# Tuning a minibinder against a Brassica cretica protein

The target is a reverse transcriptase zinc-binding domain-containing protein from Brassica cretica, possibly just one domain of it.

Target sequence: MLARSAPGEKYCTGEVYRYLRGDGEKVDWSAAIWTSRSIPRQSFHAWLVVQNRIPTRDRMIGWGIQVPPLCLLCNVNDESRDHLYWDCNYTSDLWSIVAGRCRITPERRWENTLHQMITLPPPTSTHSLILLGWQATLYWIWNERNGRLHSNQFRSIDSLFSIIDHQVRNKIQSFREANPRRSSKMMQLWFR

Starting binder, 64 residues: MKEIEKKIREDFEESFEEYREEIEDLIKYGIDEEMVEKELEEARELMEEHIENLIEELREAARR

Predicted complex (target, then binder):
Amino acid sequence: MLARSAPGEKYCTGEVYRYLRGDGEKVDWSAAIWTSRSIPRQSFHAWLVVQNRIPTRDRMIGWGIQVPPLCLLCNVNDESRDHLYWDCNYTSDLWSIVAGRCRITPERRWENTLHQMITLPPPTSTHSLILLGWQATLYWIWNERNGRLHSNQFRSIDSLFSIIDHQVRNKIQSFREANPRRSSKMMQLWFR
Amino acid sequence: MKEIEKKIREDFEESFEEYREEIEDLIKYGIDEEMVEKELEEARELMEEHIENLIEELREAARR
């Protein structure tokens, strides 16, 4: 039951998913996106990425926009959803750091990584951390790409990782009182 | 219960608004406004379907 007392009580969409599904096994890509311990805006972004709905340069060109096709992050290959996640050396390097913190082996191709997120091996207690890190990486890569496109803003991989690290730690701490065992285990895995 | 459903909708609407702004910004790069409207309508339909399924699951779980 998701009953919470009194005015001022705050519900989050992640707690609704936890109530309905618990911490059980994820069985399709929807379950890898809509999780109890995710950041809602980043889950929404991941949802767009799975459906190939983010406006990458290949899609912009298909809409008739005259833009260069080249990836803004690596300047080597053309930008597409599959390039950004994870054929691009810039994005692959960032994902490798995050995956290392999650204690998993990163995949290079989008379809392989999505499959990996759907079929995470036991123990299921680590899945929330892995999905949180994965979704944050999807989001901040797109944020960096947009910063380069629209604002001539440039951040290093180390800077992006620092942002991701801060958000992951803050999210883990946010449910420490409600689930201290899970929060502690996720933090222990995240810190090397 | 109505508070929870409202929060769910607010979370999705906040995220959708950011996406809408991103797609609408493409108009300044020459995308046809009708294509923007079509993309946003399709994405909204998918989002609304997910929200309705989620709310129905929540209502089923709350029944005794």
């Amino acid at each position: 039951m998701l009953a919470r007392s009194a005015p001022g009580e705050k519900y989050c969409t992640g707690e609704v998913y936890r109530y309905l599904r618990g911490d059980g096994e994820k069985v399709d890509w929807s379950a890898a996106i809509w999780t109890s311990r995710s950041i809602p805006r980043q889950s929404f972004h991941a949802w767009l990425v799975v459906q190939n709905r983010i406006p990458t340069r290949d899609r912009m060109i298909g809409w008739g926009i005259q833009v260069p096709p080249l990836c803004l992050l690596c300047n080597v290959n053309d930008e597409s959803r599959d390039h950004l996640y994870w054929d691009c050396n810039y994005t692959s390097d960032l994902w490798s750091i995050v995956a290392g913190r999650c204690r998993i082996t990163p995949e290079r191709r989008w379809e392989n990584t999505l499959h990996q997120m759907i079929t995470l091996p036991p123990p299921t207690s680590t899945h929330s951390l892995i999905l949180l890190g994965w979704q944050a990486t999807l989001y901040w890569i797109w944020n960096e790409r947009n910063g380069r496109l629209h604002s001539n803003q440039f951040r290093s991989i180390d800077s992006l990782f620092s942002i991701i690290d801060h958000q992951v730690r803050n999210k883990i701490q946010s449910f420490r009182e409600a689930n201290p065992r899970r929060s502690s285990k996720m933090m222990q895995l995240w810190f090397r | 219960m109505k508070e929870i459903e409202k929060k769910i909708r607010e979370d999705f609407e906040e995220s959708f608004e950011e996406y809408r702004e991103e797609i609408e910004d493409l108009i300044k790069y020459g995308i046809d406004e009708e294509m923007v409207e079509k993309e946003l309508e399709e994405a909204r339909e998918l989002m609304e379907e997910h929200i309705e399924n989620l709310i129905e699951e929540l209502r089923e779980a709350a029944r005794r």

The binder's two helices lie across a surface where the target's aromatic Trp34, Phe44, Trp47 and Trp63 mix with its positively charged Arg41, Arg53 and Arg59. Every structure and binding effect here is computed, not measured.

Each mutant is built from the incumbent, the best design so far, and compared with it. All changes are to the binder.

## 1. Glu18→Lys + Ala43→Ser + Leu54→Asn

Glu18 forms a salt bridge with the target's Arg41, Ala43 grazes its Trp47 and Arg53, and Leu54 rests on its Val16 and Tyr17. The mutant is a far poorer predicted binder.

The binder shifts, Asn54 meets target Trp34, and binder Ile4 and Ile8 lose their contacts. Lys18 puts positive charge beside Arg41, a plausible penalty, though no change is tested alone.

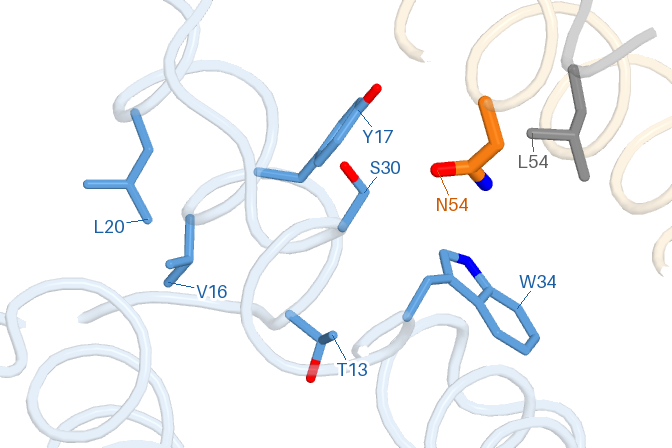
Leu54→Asn near target Val16, Tyr17 and Trp34, with the old side chain gray, the new one orange and target residues blue. Dashes in these pictures mark polar contacts in a single prediction; some don't hold up in repeat predictions, and the text doesn't count them.

## 2. Ile4→Met + Glu22→Leu + Glu42→Pro

Ile4 touches the target's Leu2 and Tyr11, Glu22 hydrogen-bonds to its Trp142 and Asn146, and Glu42 pairs with its Arg53. This combination ranks much worse.

No reliable pose emerges. Leucine cannot make Glu22's hydrogen bonds, and proline both removes a charge and tends to break helices, so either could be responsible.

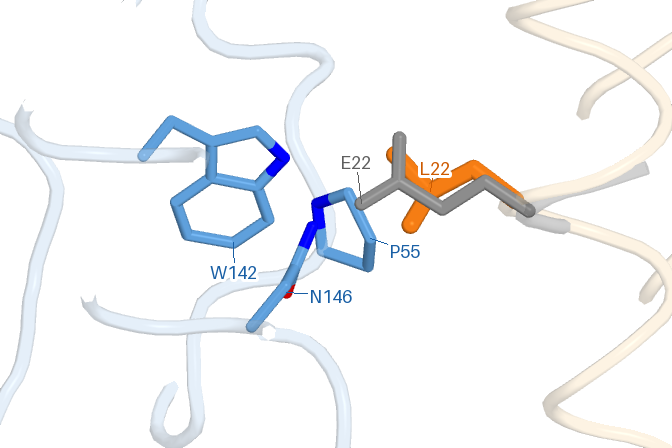
Glu22→Leu, overlaid on the incumbent's pose, with target Pro55, Trp142 and Asn146.

## 3. Ile23→Tyr + Met47→Val + Leu54→Ile

Ile23 sits against the target's Pro55, Met47 against its Phe44, and Leu54 against its Val16 and Tyr17. The mutant is predicted to bind far more weakly.

Its placement is uncertain. Tyrosine may crowd position 23, while valine lacks methionine's reach.

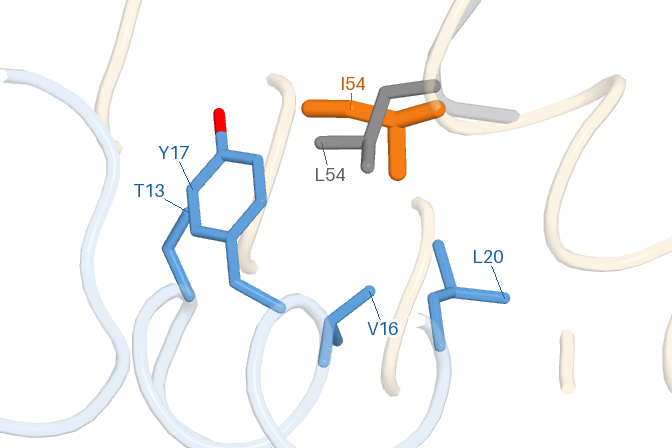
Leu54→Ile, overlaid on the incumbent's pose, with target Val16 and Tyr17.

## 4. Asp11→Asn + Phe16→Arg + Glu42→Asp

Asp11 hydrogen-bonds to the target's Thr13, Phe16 leans on its Phe44, and Glu42 bridges to its Arg53. These changes are predicted to impair binding severely.

There is no trustworthy complex to inspect. Arg16 brings charge into an aromatic contact, and the shorter Asp42 may struggle to reach its partner.

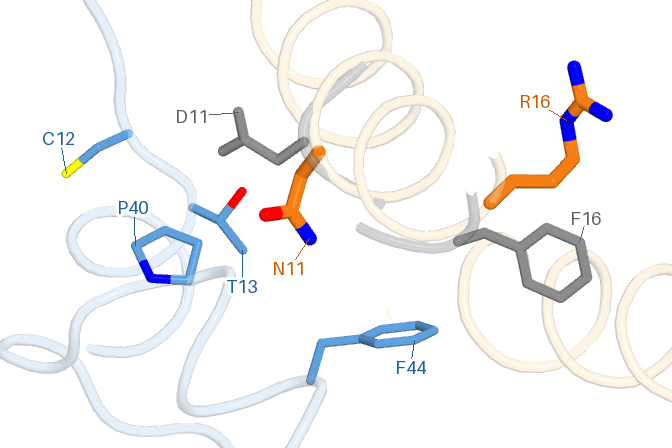
Asp11→Asn + Phe16→Arg, overlaid on the incumbent's pose, with target Thr13 and Phe44.

## 5. Glu22→Ile + Leu26→Met + Leu54→Ile

Glu22 hydrogen-bonds to the target's Trp142 and Asn146, Leu26 touches its Trp63, and Leu54 covers its Val16 and Tyr17. The result is a much poorer predicted binder.

The pose is unresolved. Two swaps are conservative, which makes the loss of Glu22's carboxylate the leading suspect.

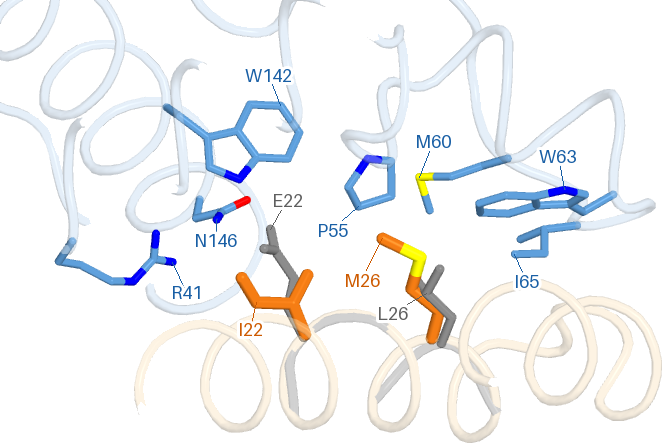
Glu22→Ile + Leu26→Met, overlaid on the incumbent's pose, with target Trp63, Trp142 and Asn146.

## 6. Glu18→Trp + Ala43→Lys + Leu58→Met

Glu18 pairs with the target's Arg41, Ala43 brushes its Trp47 and Arg53, and Leu58 lies on its Val16 and Tyr19. The mutant ranks far worse.

It finds no dependable pose. Removing an acid and adding a base probably suits these arginines poorly.

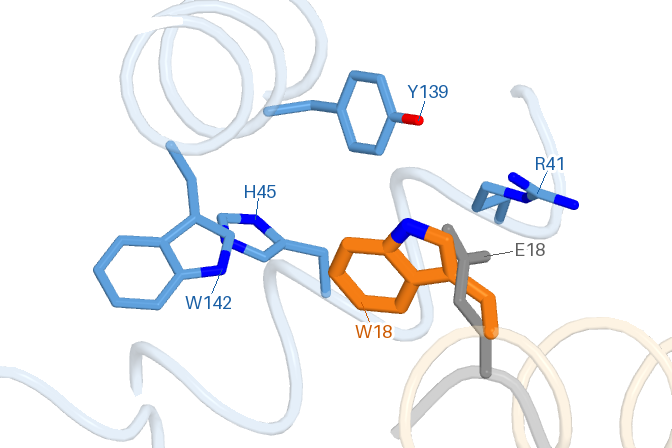
Glu18→Trp with target Arg41, His45, Tyr139 and Trp142.

## 7. Ile23→Val

Ile23, in the first helix, contacts the target's Pro55. Trimming it by one carbon is predicted to impair binding greatly.

The binder moves, Val23 lands on target Trp34, and binder Ile4 and Ile8 lose their partners. Isoleucine's precise fit seems to help set the pose.

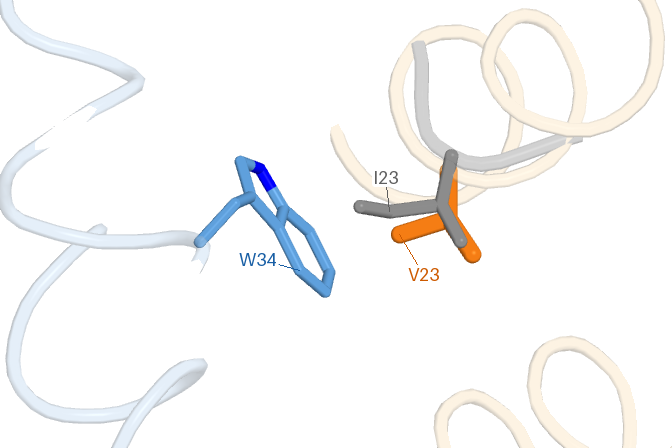
Ile23→Val near target Trp34, with the old binder overlaid on the new pose.

## 8. Glu42→Gln + Ala43→Asp + Leu58→His

Glu42 forms a salt bridge with the target's Arg53, which Ala43 just skims, and Leu58 touches its Val16 and Tyr19. The mutant is predicted to bind more weakly.

Gln42 hydrogen-bonds to Arg53 and Asp43 takes over the salt bridge. However, the pose shifts, His58 has no steady partner, and binder Ile4 and Ile8 come away. The relocated charge apparently cannot offset the lost nonpolar contacts.

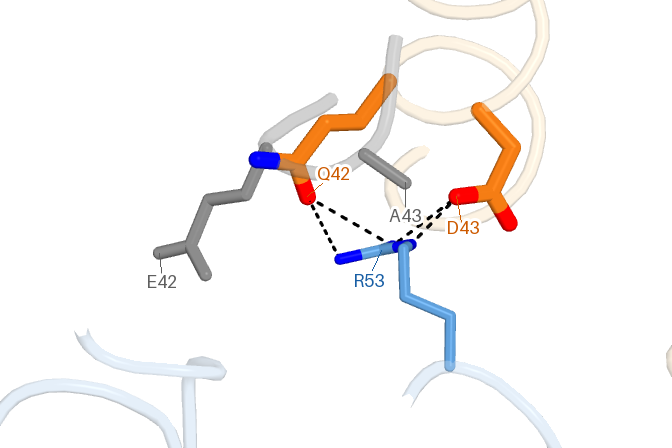
Ala43→Asp + Glu42→Gln with target Arg53.

## 9. Tyr19→His

The binder's Tyr19 nestles against the target's Phe44 and Leu48 and hydrogen-bonds to the backbone of its Arg53. The mutant is a better predicted binder and becomes the incumbent.

His19 retains the Leu48 contact but loses the hydrogen bond. A smaller ring may fit more comfortably, although the contacts alone don't explain the gain.

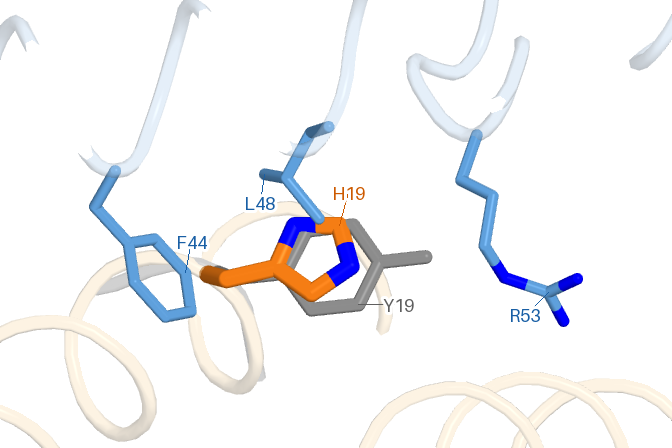
Tyr19→His with target Phe44, Leu48 and Arg53.

## 10. Glu41→Ser + Arg44→Tyr + Leu54→Asn

The binder's Glu41 and Arg44 make no lasting contact, while Leu54 rests on the target's Val16 and Tyr17. Together the changes are predicted to improve binding, and all three carry forward alongside His19.

Ser41 and Tyr44 also lack steady partners, and Asn54 only grazes target Ser30. The pose shifts, bringing binder His50 against target Trp29 and Trp47, which may explain the gain. Asn54 also appeared in mutant 1, so its effect seems to depend on context or be outweighed by other changes.

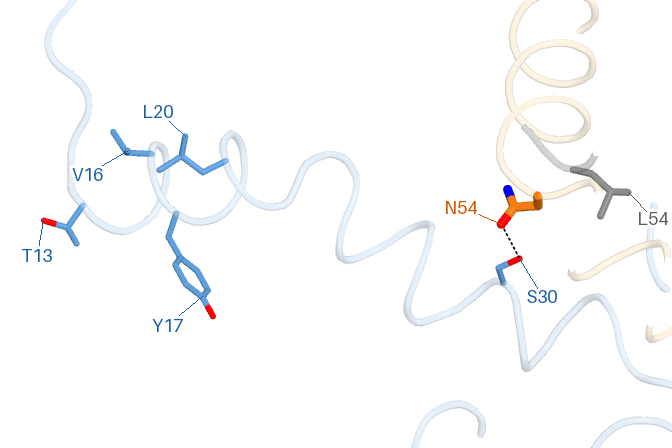
Leu54→Asn with target Val16, Tyr17 and Ser30.

## 11. Ser15→Ala + Glu42→Asn + Leu46→Ile

Ser15 touches the target's Phe44, Glu42 pairs with its Arg53, and Leu46 lies against its Trp47 and Arg53. This mutant ranks far worse than the new incumbent.

No clear pose results. Asn42 cannot form a salt bridge and Ile46 reshapes a nonpolar contact, but the effects cannot be separated.

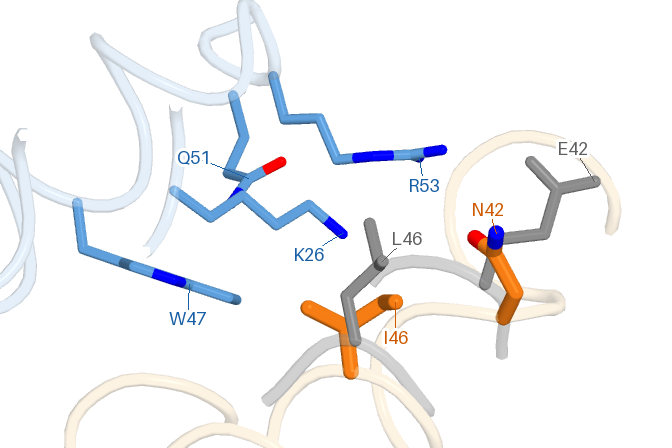
Leu46→Ile + Glu42→Asn, overlaid on the incumbent's pose, with target Trp47 and Arg53.

## 12. Ser15→Ala

Ser15 sits beside the target's Phe44. Without its hydroxyl, the design is predicted to bind much more weakly.

Ala15 touches target Arg41 as well as Phe44, and binder Glu18 and Asn53 gain contacts, but binder His50 leaves target Trp29. These modest rearrangements don't readily explain so large a drop.

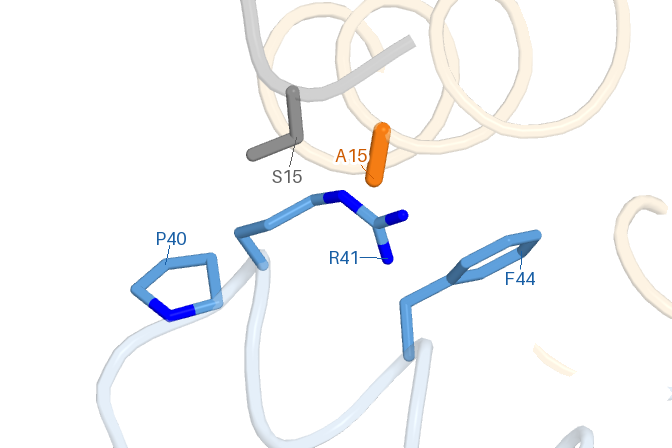
Ser15→Ala with target Pro40, Arg41 and Phe44.

## 13. Asp11→Gln + Ile31→Phe + Glu42→Met

Asp11 now touches the target's Pro40, the loop residue Ile31 fits against its Trp63 and Ile65, and Glu42 bridges to its Arg53. The changes are predicted to impair binding sharply.

The complex cannot be modelled with confidence. Two negative charges disappear from a basic site, and Phe31 may be too bulky.

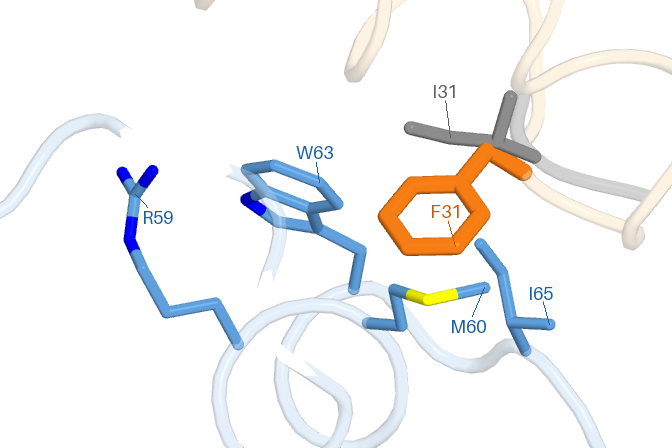
Ile31→Phe, overlaid on the incumbent's pose, with target Trp63 and Ile65.

## 14. Phe16→Leu + Tyr29→Phe + Ile31→Glu

Phe16 meets the target's Phe44, Tyr29 hydrogen-bonds to its His150, and Ile31 contacts its Trp63 and Ile65. The mutant is a far poorer predicted binder.

Its pose is unreliable. Leu16 gives up an aromatic ring, Phe29 lacks the bonding hydroxyl, and Glu31 brings charge to a greasy patch. Any of these could contribute.

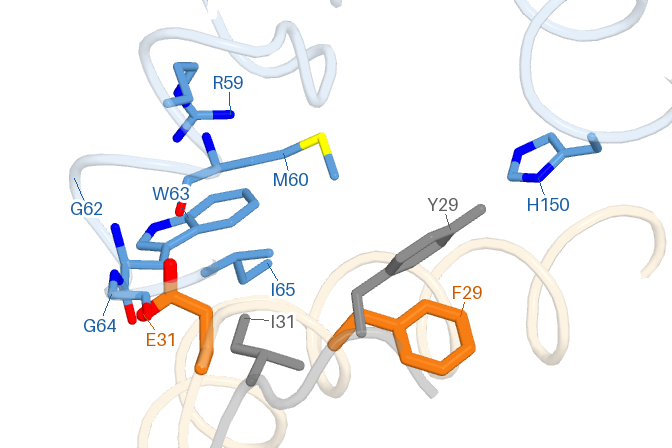
Ile31→Glu + Tyr29→Phe, overlaid on the incumbent's pose, with target Trp63, Ile65 and His150.

## 15. Glu18→Tyr + Glu42→Tyr + Leu46→Trp

Glu18 and Glu42 form salt bridges with the target's Arg41 and Arg53, respectively, and Leu46 touches its Trp47 and Arg53. This aromatic trio ranks much worse.

In a shifted pose, Tyr18 lies on target Arg41, Tyr42 hydrogen-bonds to target Gln51, and Trp46 reaches target Thr13, Trp29 and Trp47. Binder Met47 and His50 lose tryptophan contacts. The new rings probably displace useful packing while sacrificing both salt bridges.

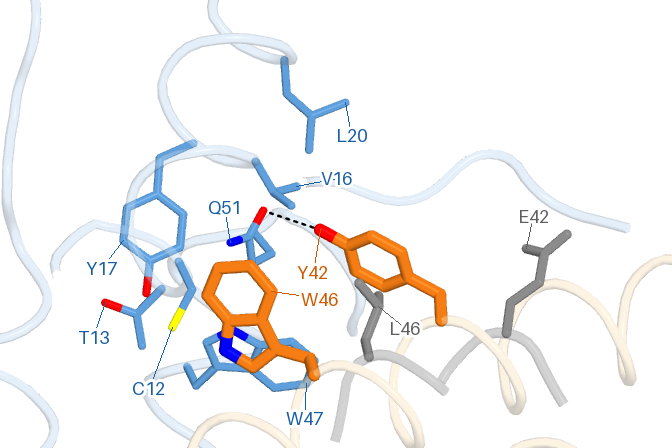
Leu46→Trp + Glu42→Tyr with target Thr13, Trp47 and Gln51.

## 16. Ile31→Ala

From the loop between the helices, Ile31 reaches the target's Trp63 and Ile65. The alanine version is predicted to bind more weakly.

Ala31 keeps only Ile65. As the pose shifts, binder Ile23 meets Trp63 and binder Asp32 makes a backbone hydrogen bond to it, but these apparently fail to replace isoleucine's bulk.

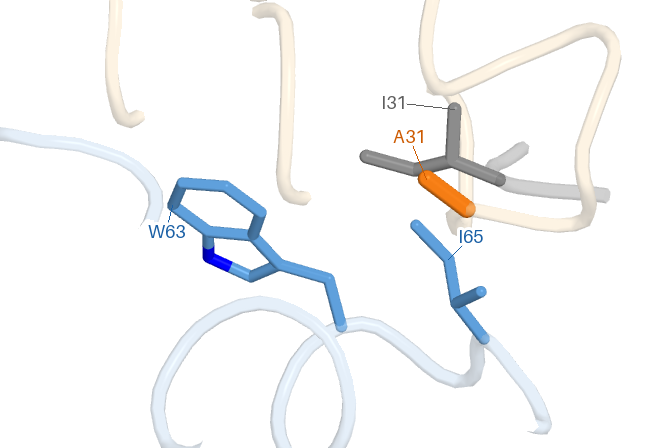
Ile31→Ala with target Trp63 and Ile65.

## 17. Glu13→Phe + Ser15→Ala + His50→Leu

Glu13 has no steady partner, Ser15 touches the target's Phe44, and His50 sits among its Trp29, Trp34 and Trp47, hydrogen-bonding to Trp34. The mutant ranks about the same, and the incumbent stays.

The pose shifts, Phe13 makes no lasting contact, Ala15 adds target Arg41, and Leu50 settles against target Trp34, Phe44 and Trp47. Since Ala15 alone was costly, its companions seem to compensate, perhaps through leucine's nonpolar packing.

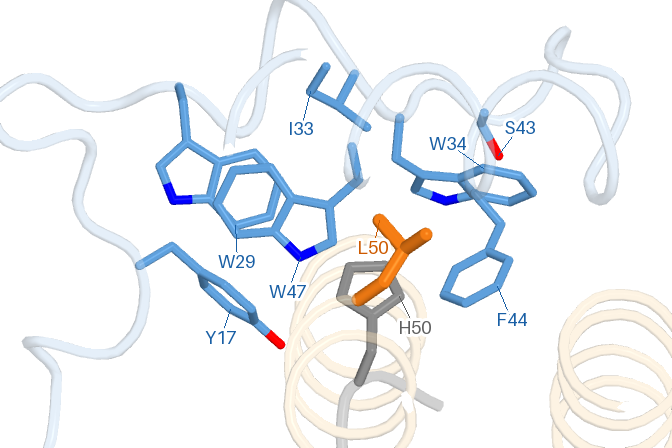
His50→Leu with target Trp29, Trp34, Phe44 and Trp47.

## 18. Glu22→Val + Lys28→Thr + Ile31→Leu

Glu22 hydrogen-bonds to the target's Trp142 and Asn146, Lys28 brushes its His150, and Ile31 rests on its Trp63 and Ile65. The outcome is a much poorer predicted binder.

As with both earlier nonpolar replacements of Glu22, no dependable pose appears. The lost hydrogen bonds are a likely cause, though never tested alone.

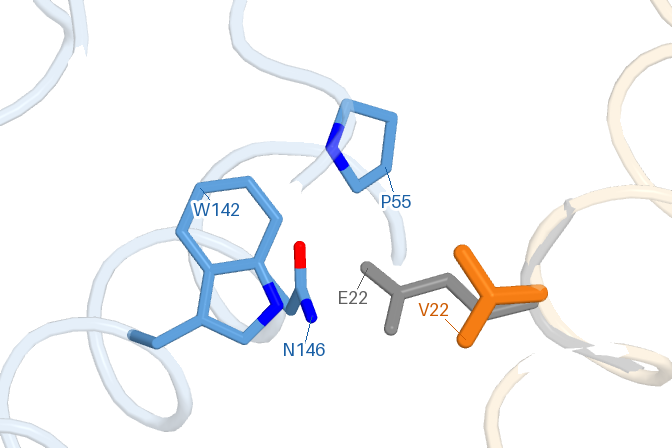
Glu22→Val, overlaid on the incumbent's pose, with target Pro55, Trp142 and Asn146.

## The resulting design

The overall best is mutant 10, carrying Tyr19→His + Glu41→Ser + Arg44→Tyr + Leu54→Asn. It ranks better than the start, and its interface is predicted with confidence.

Final binder: MKEIEKKIREDFEESFEEHREEIEDLIKYGIDEEMVEKELSEAYELMEEHIENNIEELREAARR

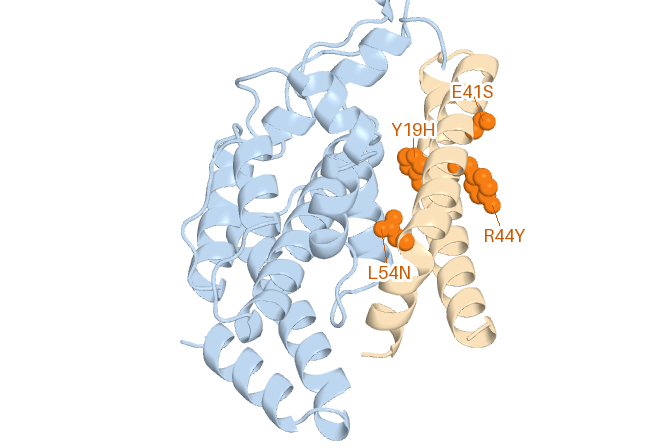
The whole final complex, target pale blue and binder pale orange, with side chains that differ from the start as orange spheres.

## What this target wants

The predictions favor acidic side chains facing the target's arginines: binder Glu18 at Arg41, Glu42 at Arg53, and Glu39 at Arg53 and Arg59. They also favor Glu22, whose carboxylate accepts hydrogen bonds from target Trp142 and Asn146. This evidence is indirect, since Glu39 was never changed and the others only in combination.

Close packing carries the rest. Binder Phe12, Phe16 and Met47 gather around target Phe44, Leu46 meets target Trp47, and Leu26 and Met35 meet target Trp63. Binder Tyr29 adds a hydrogen bond to target His150. Single changes support isoleucine at binder positions 23 and 31, serine at 15, and histidine over tyrosine at 19. Position 50 faces the target's tryptophans and takes histidine or, in one combination, leucine.

The predictions argue against positive charge near the arginines, nonpolar replacements for Glu22, swapping salt bridges for large rings, and trimming either of those isoleucines.